Scientist: The target is 2,4-dihydroxyhept-2-ene-1,7-dioic acid aldolase from Pseudomonadota.

Target sequence: MLQSKAVVTTEHASKYLQQLCKHFAHKVSVDYDAARGKVDFPFGDCIMRADEAALTIECSAKTDEELARAQNVIDDHLTRFAWREKPEIAWQA

Starting nanobody, numbered sequentially along the chain: QVQLQESGGGLVQAGGSLRLSCAVSGITVKDNILYWYRQAPGKQRELVAIIDEEGDTDYADSAKGRFTISRDNTKNTVYLQMDNLKPEDTAVYYCNADDGFDDYWGQGTQVTVSS

Structure prediction before any mutation:
């Protein structure tokens, strides 16, 4: 399994976690609360954690292509939900 | 095939109103997030309004109190009611749908607000 992690600095981490998970729950299996979430995409898994200072996102997949797909879906949606503050999202292995 | 077609744009005097429509096919508006964006000449495209799967809405600060996003699930259509229009609202308005994996854009409708 290939893995990648992003730590997004924000005071709104729980809000974004819940927005992401609520949205994805319409399409895939999701288990979440105000502090943690797990999203089971067809192409990989993403685990999220929120505290007062950051949203942490870990994605895992079997291939580089599937991992990039998971990262792109997260990037696209988080950028849209966080449109007011426009936080930086940087993925690291 | 997913298609989004905007309509209802036009020329209106400042203080006037317009209602934009976005007819959606290929996906259902009740199961997806729908957005209105706009792009003025020489500017970046900017978000105007959001309606999510639960019907909850959000607005850009420039649109709050003047614009209302809504949907009709039986017609599979999303609307943007624009009241108290100002010249700075002049732009091409785009409908955008997000199905959780991909997003889809309409071709846009021109709104021109004269003073």
């Amino acid at each position: 399994m290939l893995q990648s992690k992003a730590v997004v600095t924000t005071e709104h981490a729980s809000k974004y976690l819940q927005q992401l998970c609520k949205h994805f729950a319409h399409k895939v299996s999701v288990d979440y609360d105000a502090a943690r979430g797990k999203v089971d995409f067809p192409f990989g898994d993403c685990i999220m954690r929120a505290d007062e200072a950051a949203l942490t996102i870990e994605c895992s997949a079997k291939t580089d292509e599937e991992l990039a797909r998971a990262q792109n879906v997260i990037d696209d949606h988080l950028t849209r939900f966080a449109w007011r503050e426009k936080p930086e999202i940087a993925w690291q292995a | 095939q997913v298609q989004l077609q905007e309509s209802g744009g036009g020329l209106v005097q400042a203080g006037g109103s317009l209602r934009l429509s976005c007819a959606v096919s290929g996906i259902t508006v009740k199961d997806n997030i729908l957005y209105w964006y706009r792009q003025a000449p020489g500017k970046q495209r900017e978000l105007v309004a959001i309606i999510d799967e639960e019907g909850d809405t959000d607005y850009a600060d420039s649109a709050k109190g003047r614009f209302t996003i809504s949907r009709d699930n039986t017609k599979n259509t999303v609307y943007l009611q624009m009241d108290n229009l100002k010249p700075e609202d002049t732009a091409v308005y785009y409908c955008n749908a997000d199905d959780g994996f991909d997003d889809y854009w309409g071709q846009g409708t021109q709104v021109t607000v004269s003073s």

Colleague: All structures and mutation effects here are computed predictions, not measurements.

Scientist: Does Ile33→Leu + Asp58→Glu, in the binder's CDR1 and CDR2, leave predicted binding unchanged?

Colleague: Yes, essentially, so the starting design remains our template. Leu33 rests against the target's His23 and Phe81 as isoleucine does. Position 58 trades a salt bridge to target Arg84 for a hydrogen bond to Trp83.

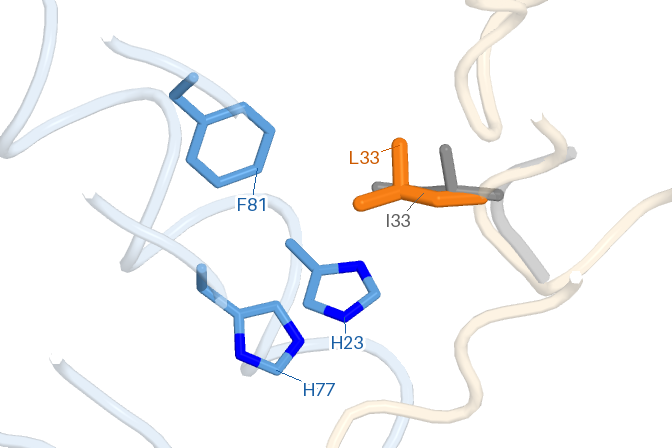
Ile33→Leu, with the old side chain gray, the new one orange, and target His23, His77 and Phe81 blue. These views use one predicted model apiece and draw its polar contacts as dashes; some don't hold up in repeat predictions, and the text doesn't count them.

Scientist: True or false: Asp56→Glu in CDR2 weakens predicted binding.

Colleague: False; it barely shifts, and the template stays. Aspartate pairs with target Lys22, while the longer glutamate finds no lasting partner, suggesting that this salt bridge is dispensable.

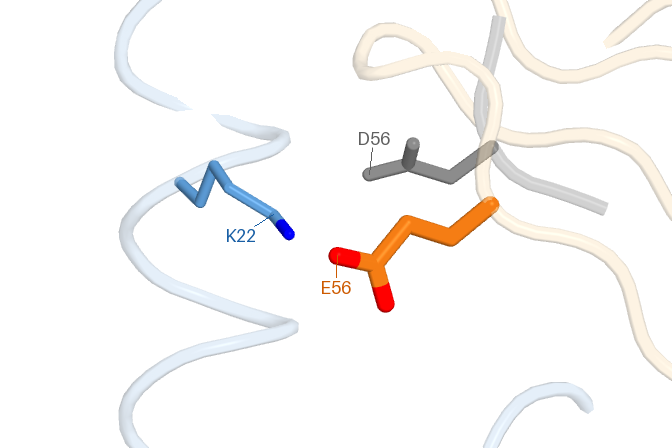
Asp56→Glu beside target Lys22.

Scientist: Would the Glu53→Tyr variant, also in CDR2, bind better or worse than the template?

Colleague: Worse, by prediction, so it is dropped. Glu53 hydrogen-bonds to target His23 and lies against both it and His26. A bulky ring may fit poorly there, but the variant cannot be placed reliably, so its contacts are unknown.

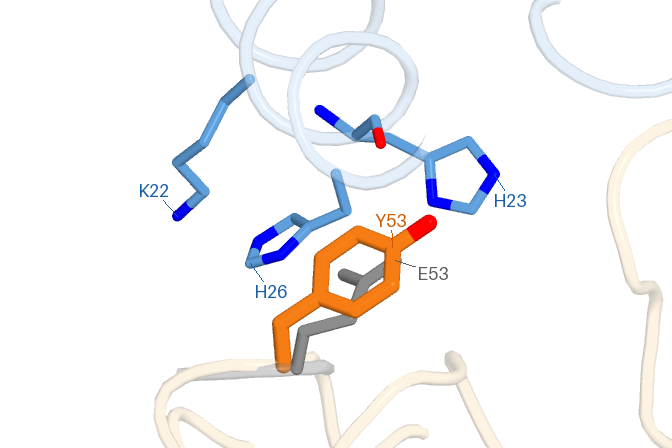
Glu53→Tyr laid onto the earlier design's pose, with target Lys22, His23 and His26.

Scientist: Is predicted binding worse or better with Lys30→Asp + Gly100→Val, in CDR1 and CDR3?

Colleague: Far better, and this becomes the template. Where glycine only grazes the target, Val100 nestles against its His23, Phe24 and Lys27. Position 30 has no stable contact before or after. Binder Asp31 and Asp98 gain hydrogen bonds to target His26 and His23 respectively, while those from binder Asn32 and Glu54 disappear. Valine plausibly fills an empty space, though neither mutation is tried alone.

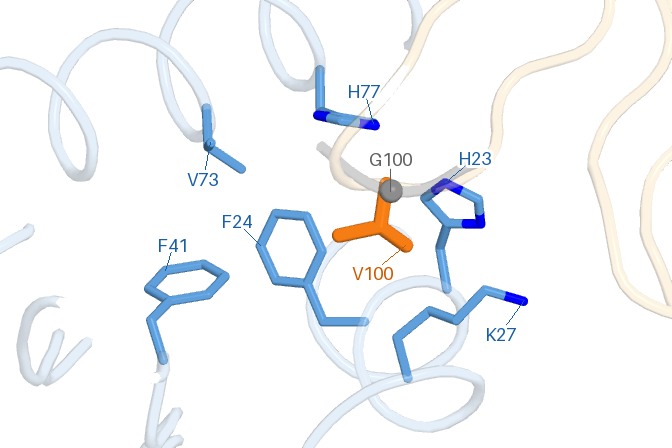
Gly100→Val among target His23, Phe24, Lys27, Phe41, Val73 and His77.

Scientist: Does Asp52→Leu in CDR2 leave binding unchanged?

Colleague: No, predicted binding goes down, so aspartate stays. Its salt bridge to target Lys22 gives way to a glancing contact with Phe81. The cost may lie in putting a greasy side chain in polar surroundings, rather than in the missing charge.

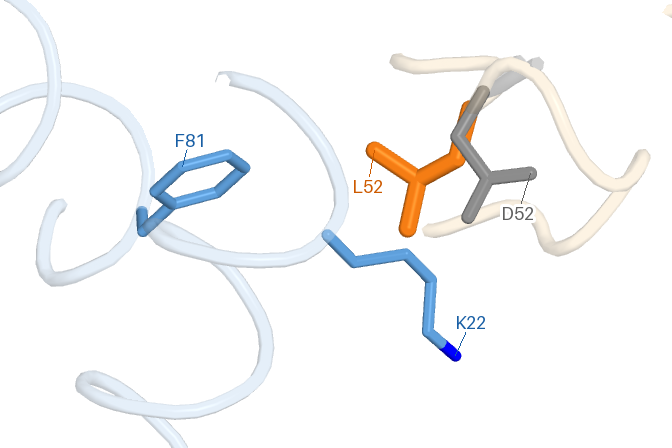
Asp52→Leu with target Lys22 and Phe81.

Scientist: True or false: Tyr35→Ile in CDR1 makes a weaker binder.

Colleague: False, it is predicted to be stronger and becomes the template. Both side chains lean on target Arg80. Binder Asp98 now presses against that arginine too, while binder Asn96 loses its hydrogen bond to it. Binder Asp56 and Ala60 regain contact with target Lys22 and Trp83 respectively. Perhaps the smaller residue lets the surfaces settle together.

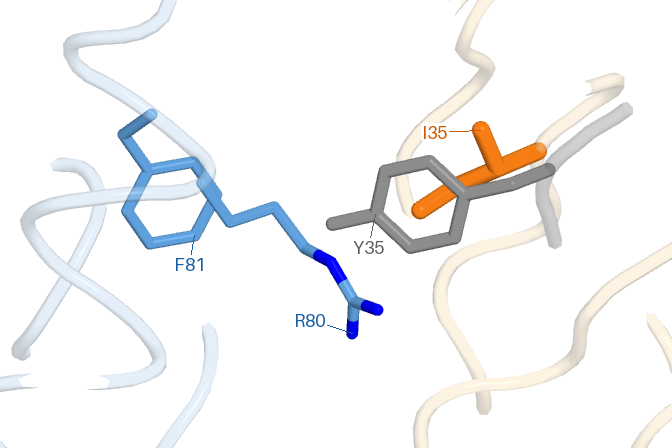
Tyr35→Ile with target Arg80 and Phe81.

Scientist: Would Asp103→Gln in CDR3 bind better or worse than this template?

Colleague: Worse in the predictions, so it is not kept. The salt bridge to target Arg80 becomes a hydrogen bond, and binder Asp98 no longer sits snugly against that arginine. A neutral amide seems a poor substitute for the negative charge.

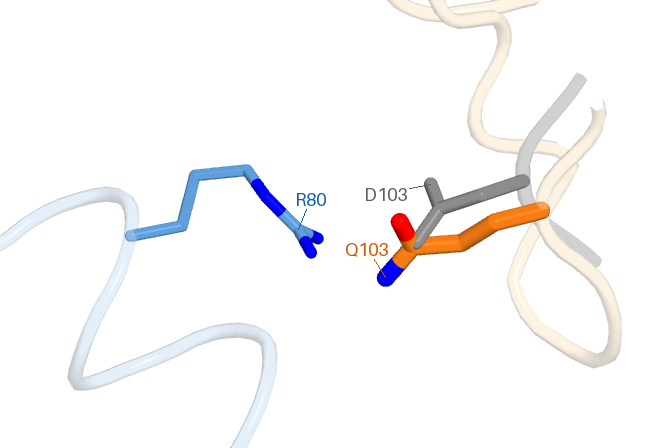
Asp103→Gln beside target Arg80.

Scientist: Is modelled binding worse or better with Ile33→Ser + Glu53→Asn, in CDR1 and CDR2?

Colleague: Far worse, and the template stands. Ser33 hydrogen-bonds to target His23 but gives up isoleucine's close fit against His23 and Phe81. Asn53 loses glutamate's hold on target His23 and only skims His26. Both shorter side chains cover less of the target, so either or both could be responsible.

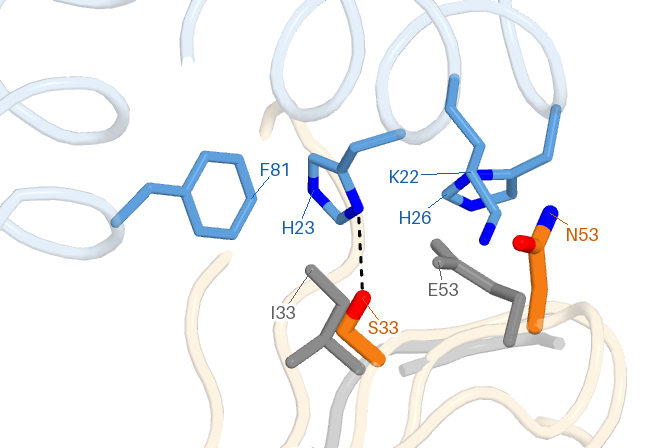
Ile33→Ser + Glu53→Asn with target Lys22, His23, His26 and Phe81.

Scientist: Does Asp52→Ser leave predicted binding unchanged?

Colleague: Yes, about the same, and the template keeps aspartate. Serine has no steady partner, and binder positions 52 and 56 both lose their salt bridges to target Lys22. That suggests leucine's earlier penalty comes from its bulk or hydrophobicity.

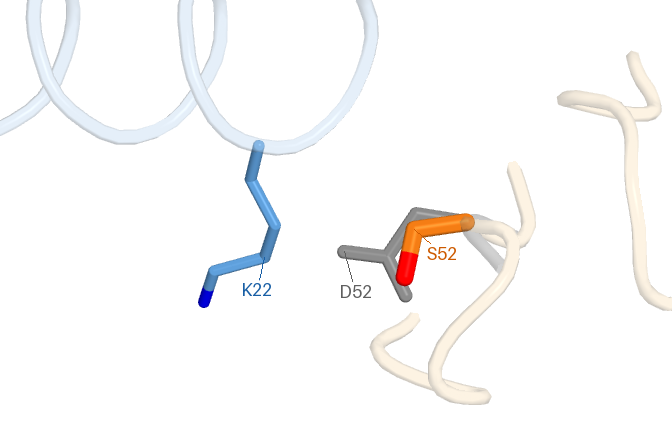
Asp52→Ser beside target Lys22.

Scientist: True or false: Asp98→Tyr in CDR3 weakens binding.

Colleague: True, predicted binding becomes much weaker, so it is discarded. Asp98 fits against target His23, His77 and Arg80, hydrogen-bonding to the histidines and forming a salt bridge with the arginine. Tyrosine still touches target His77 and Arg80 and reaches Asp76, but loses His23 and the charge pairing. Binder Ile35 and Val100 also slip off target Arg80 and His23 respectively, as though the ring displaces its neighbors.

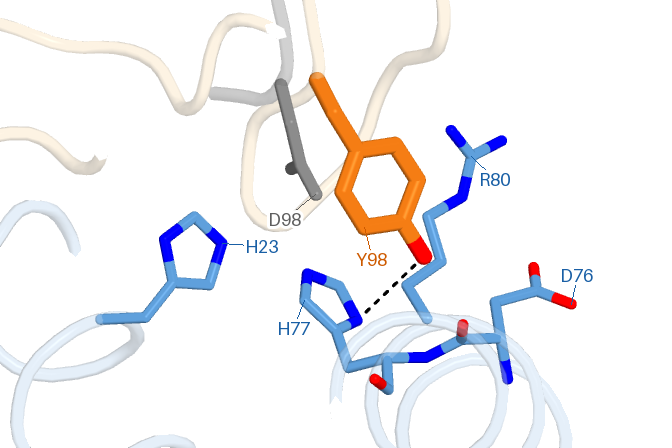
Asp98→Tyr with target His23, Asp76, His77 and Arg80.

Scientist: Would the Asp98→Glu variant bind better or worse than the template?

Colleague: Far worse, as modelled, so the template holds. Glutamate preserves the salt bridge to target Arg80 and the hydrogen bond to His77, yet loses His23. Charge alone appears insufficient; the extra methylene probably puts the carboxylate out of position for linking the histidines.

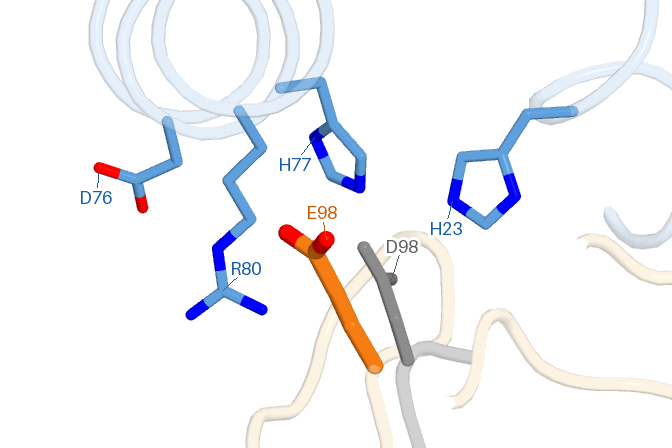
Asp98→Glu among target His23, Asp76, His77 and Arg80.

Scientist: Is predicted binding worse or better with Asp98→His?

Colleague: Much worse, and it is set aside. Histidine hydrogen-bonds to target His77 and Arg80, but lacks aspartate's salt bridge and its contact with target His23. Those hydrogen bonds apparently cannot make up the difference.

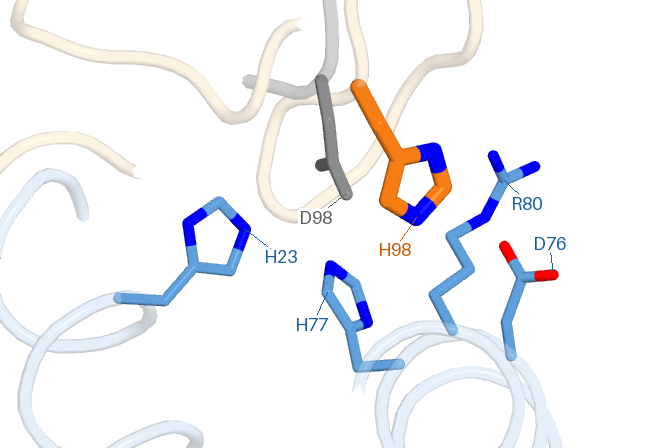
Asp98→His alongside target His23, Asp76, His77 and Arg80.

Scientist: Does Asp58→Asn + Phe101→Asp, in CDR2 and CDR3, leave binding unchanged?

Colleague: No, computed binding falls sharply, and neither is kept. In the template, Asp58 pairs with target Arg84, and Phe101 covers a largely nonpolar target patch of Lys27, Val28, Phe41, Pro42 and Phe43. A charge would probably suit that patch badly, but the variant's placement is uncertain and this round does not separate the mutations.

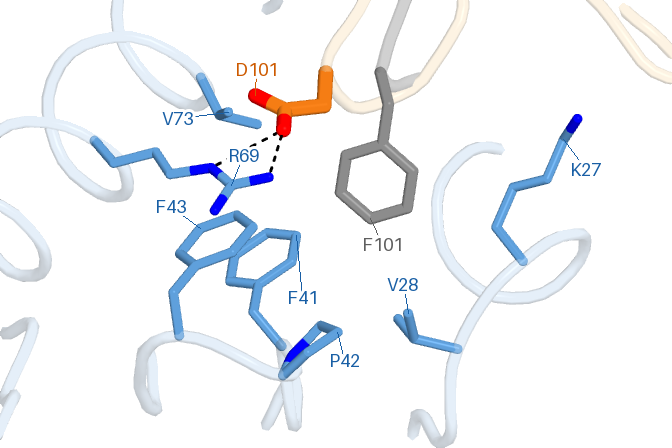
Phe101→Asp with target Lys27, Val28, Phe41, Pro42, Phe43, Arg69 and Val73.

Scientist: True or false: Asp98→Ser weakens predicted binding.

Colleague: True, by a lot, so aspartate remains. Serine merely brushes target His23, His77 and Arg80, and the binder's framework Tyr37 loses its hydrogen bond to that arginine. Small or large, these replacements all give up close contact with target His23, which suggests that aspartate's exact reach matters.

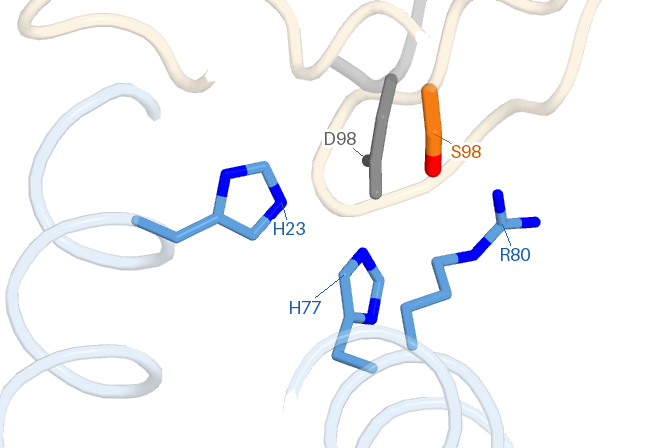
Asp98→Ser with target His23, His77 and Arg80.

Scientist: Would Tyr59→Arg in CDR2 bind better or worse than the template?

Colleague: Neither; the prediction is about the same, and the template is retained. Both residues hydrogen-bond to target Arg84 through their backbone, which likely explains why the side chain matters little.

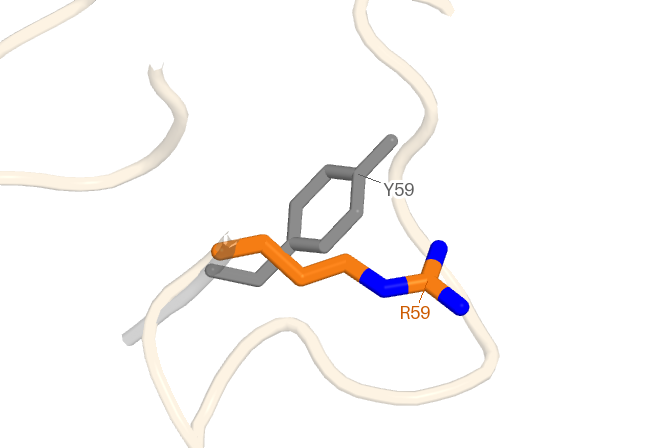
Tyr59→Arg, with no target residue near enough to be drawn.

Scientist: Is binding worse or better with Asp99→Ala in CDR3?

Colleague: Better, the predictions say, and it becomes the template. Aspartate lies against target Lys27, which alanine hardly reaches. However, binder Asn32 and Asn96 regain hydrogen bonds to target Lys27 and Arg80 respectively, and binder Phe101 settles against target Val73. The benefit looks indirect, perhaps from a better-seated loop.

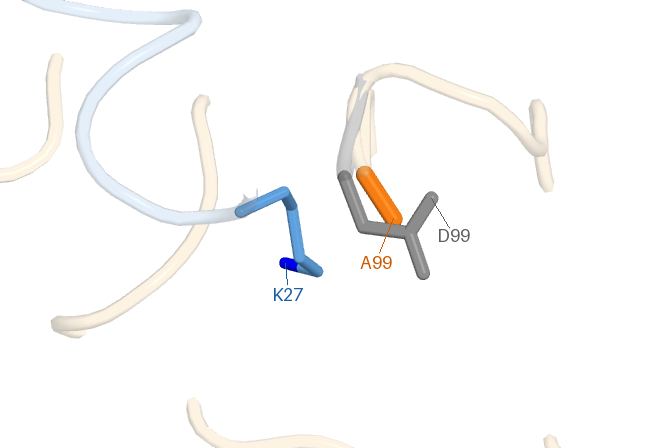
Asp99→Ala beside target Lys27.

Scientist: Which design comes out best overall?

Colleague: The one carrying Lys30→Asp + Tyr35→Ile + Asp99→Ala + Gly100→Val. It is predicted to bind far better than the start, with a confidently modelled interface.

Its sequence: QVQLQESGGGLVQAGGSLRLSCAVSGITVDDNILIWYRQAPGKQRELVAIIDEEGDTDYADSAKGRFTISRDNTKNTVYLQMDNLKPEDTAVYYCNADAVFDDYWGQGTQVTVSS

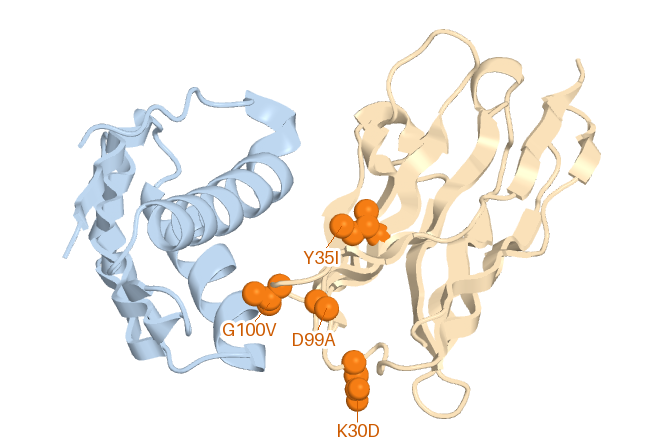
The whole final complex, target pale blue and binder pale orange, with side chains that differ from the start as orange spheres.

Scientist: So what does this target want from a binder?

Colleague: The predictions favor aspartate at binder position 98, linking target His23, His77 and Arg80, and a negative charge at 103 facing that arginine. Around these they favor nonpolar side chains: isoleucine over tyrosine at 35, and alanine over aspartate at 99. Paired mutations also point, less certainly, to valine at 100, isoleucine or leucine at 33, and phenylalanine at 101 on the patch around target Phe41. Glutamate remains the preferred residue at 53, against target His23 and His26.

They argue against resizing binder Asp98, even with its charge preserved, and against leucine at 52, tyrosine at 53 or glutamine at 103. There appears to be more freedom in the side chain at 59 and in the salt bridges from 52 and 56 to target Lys22.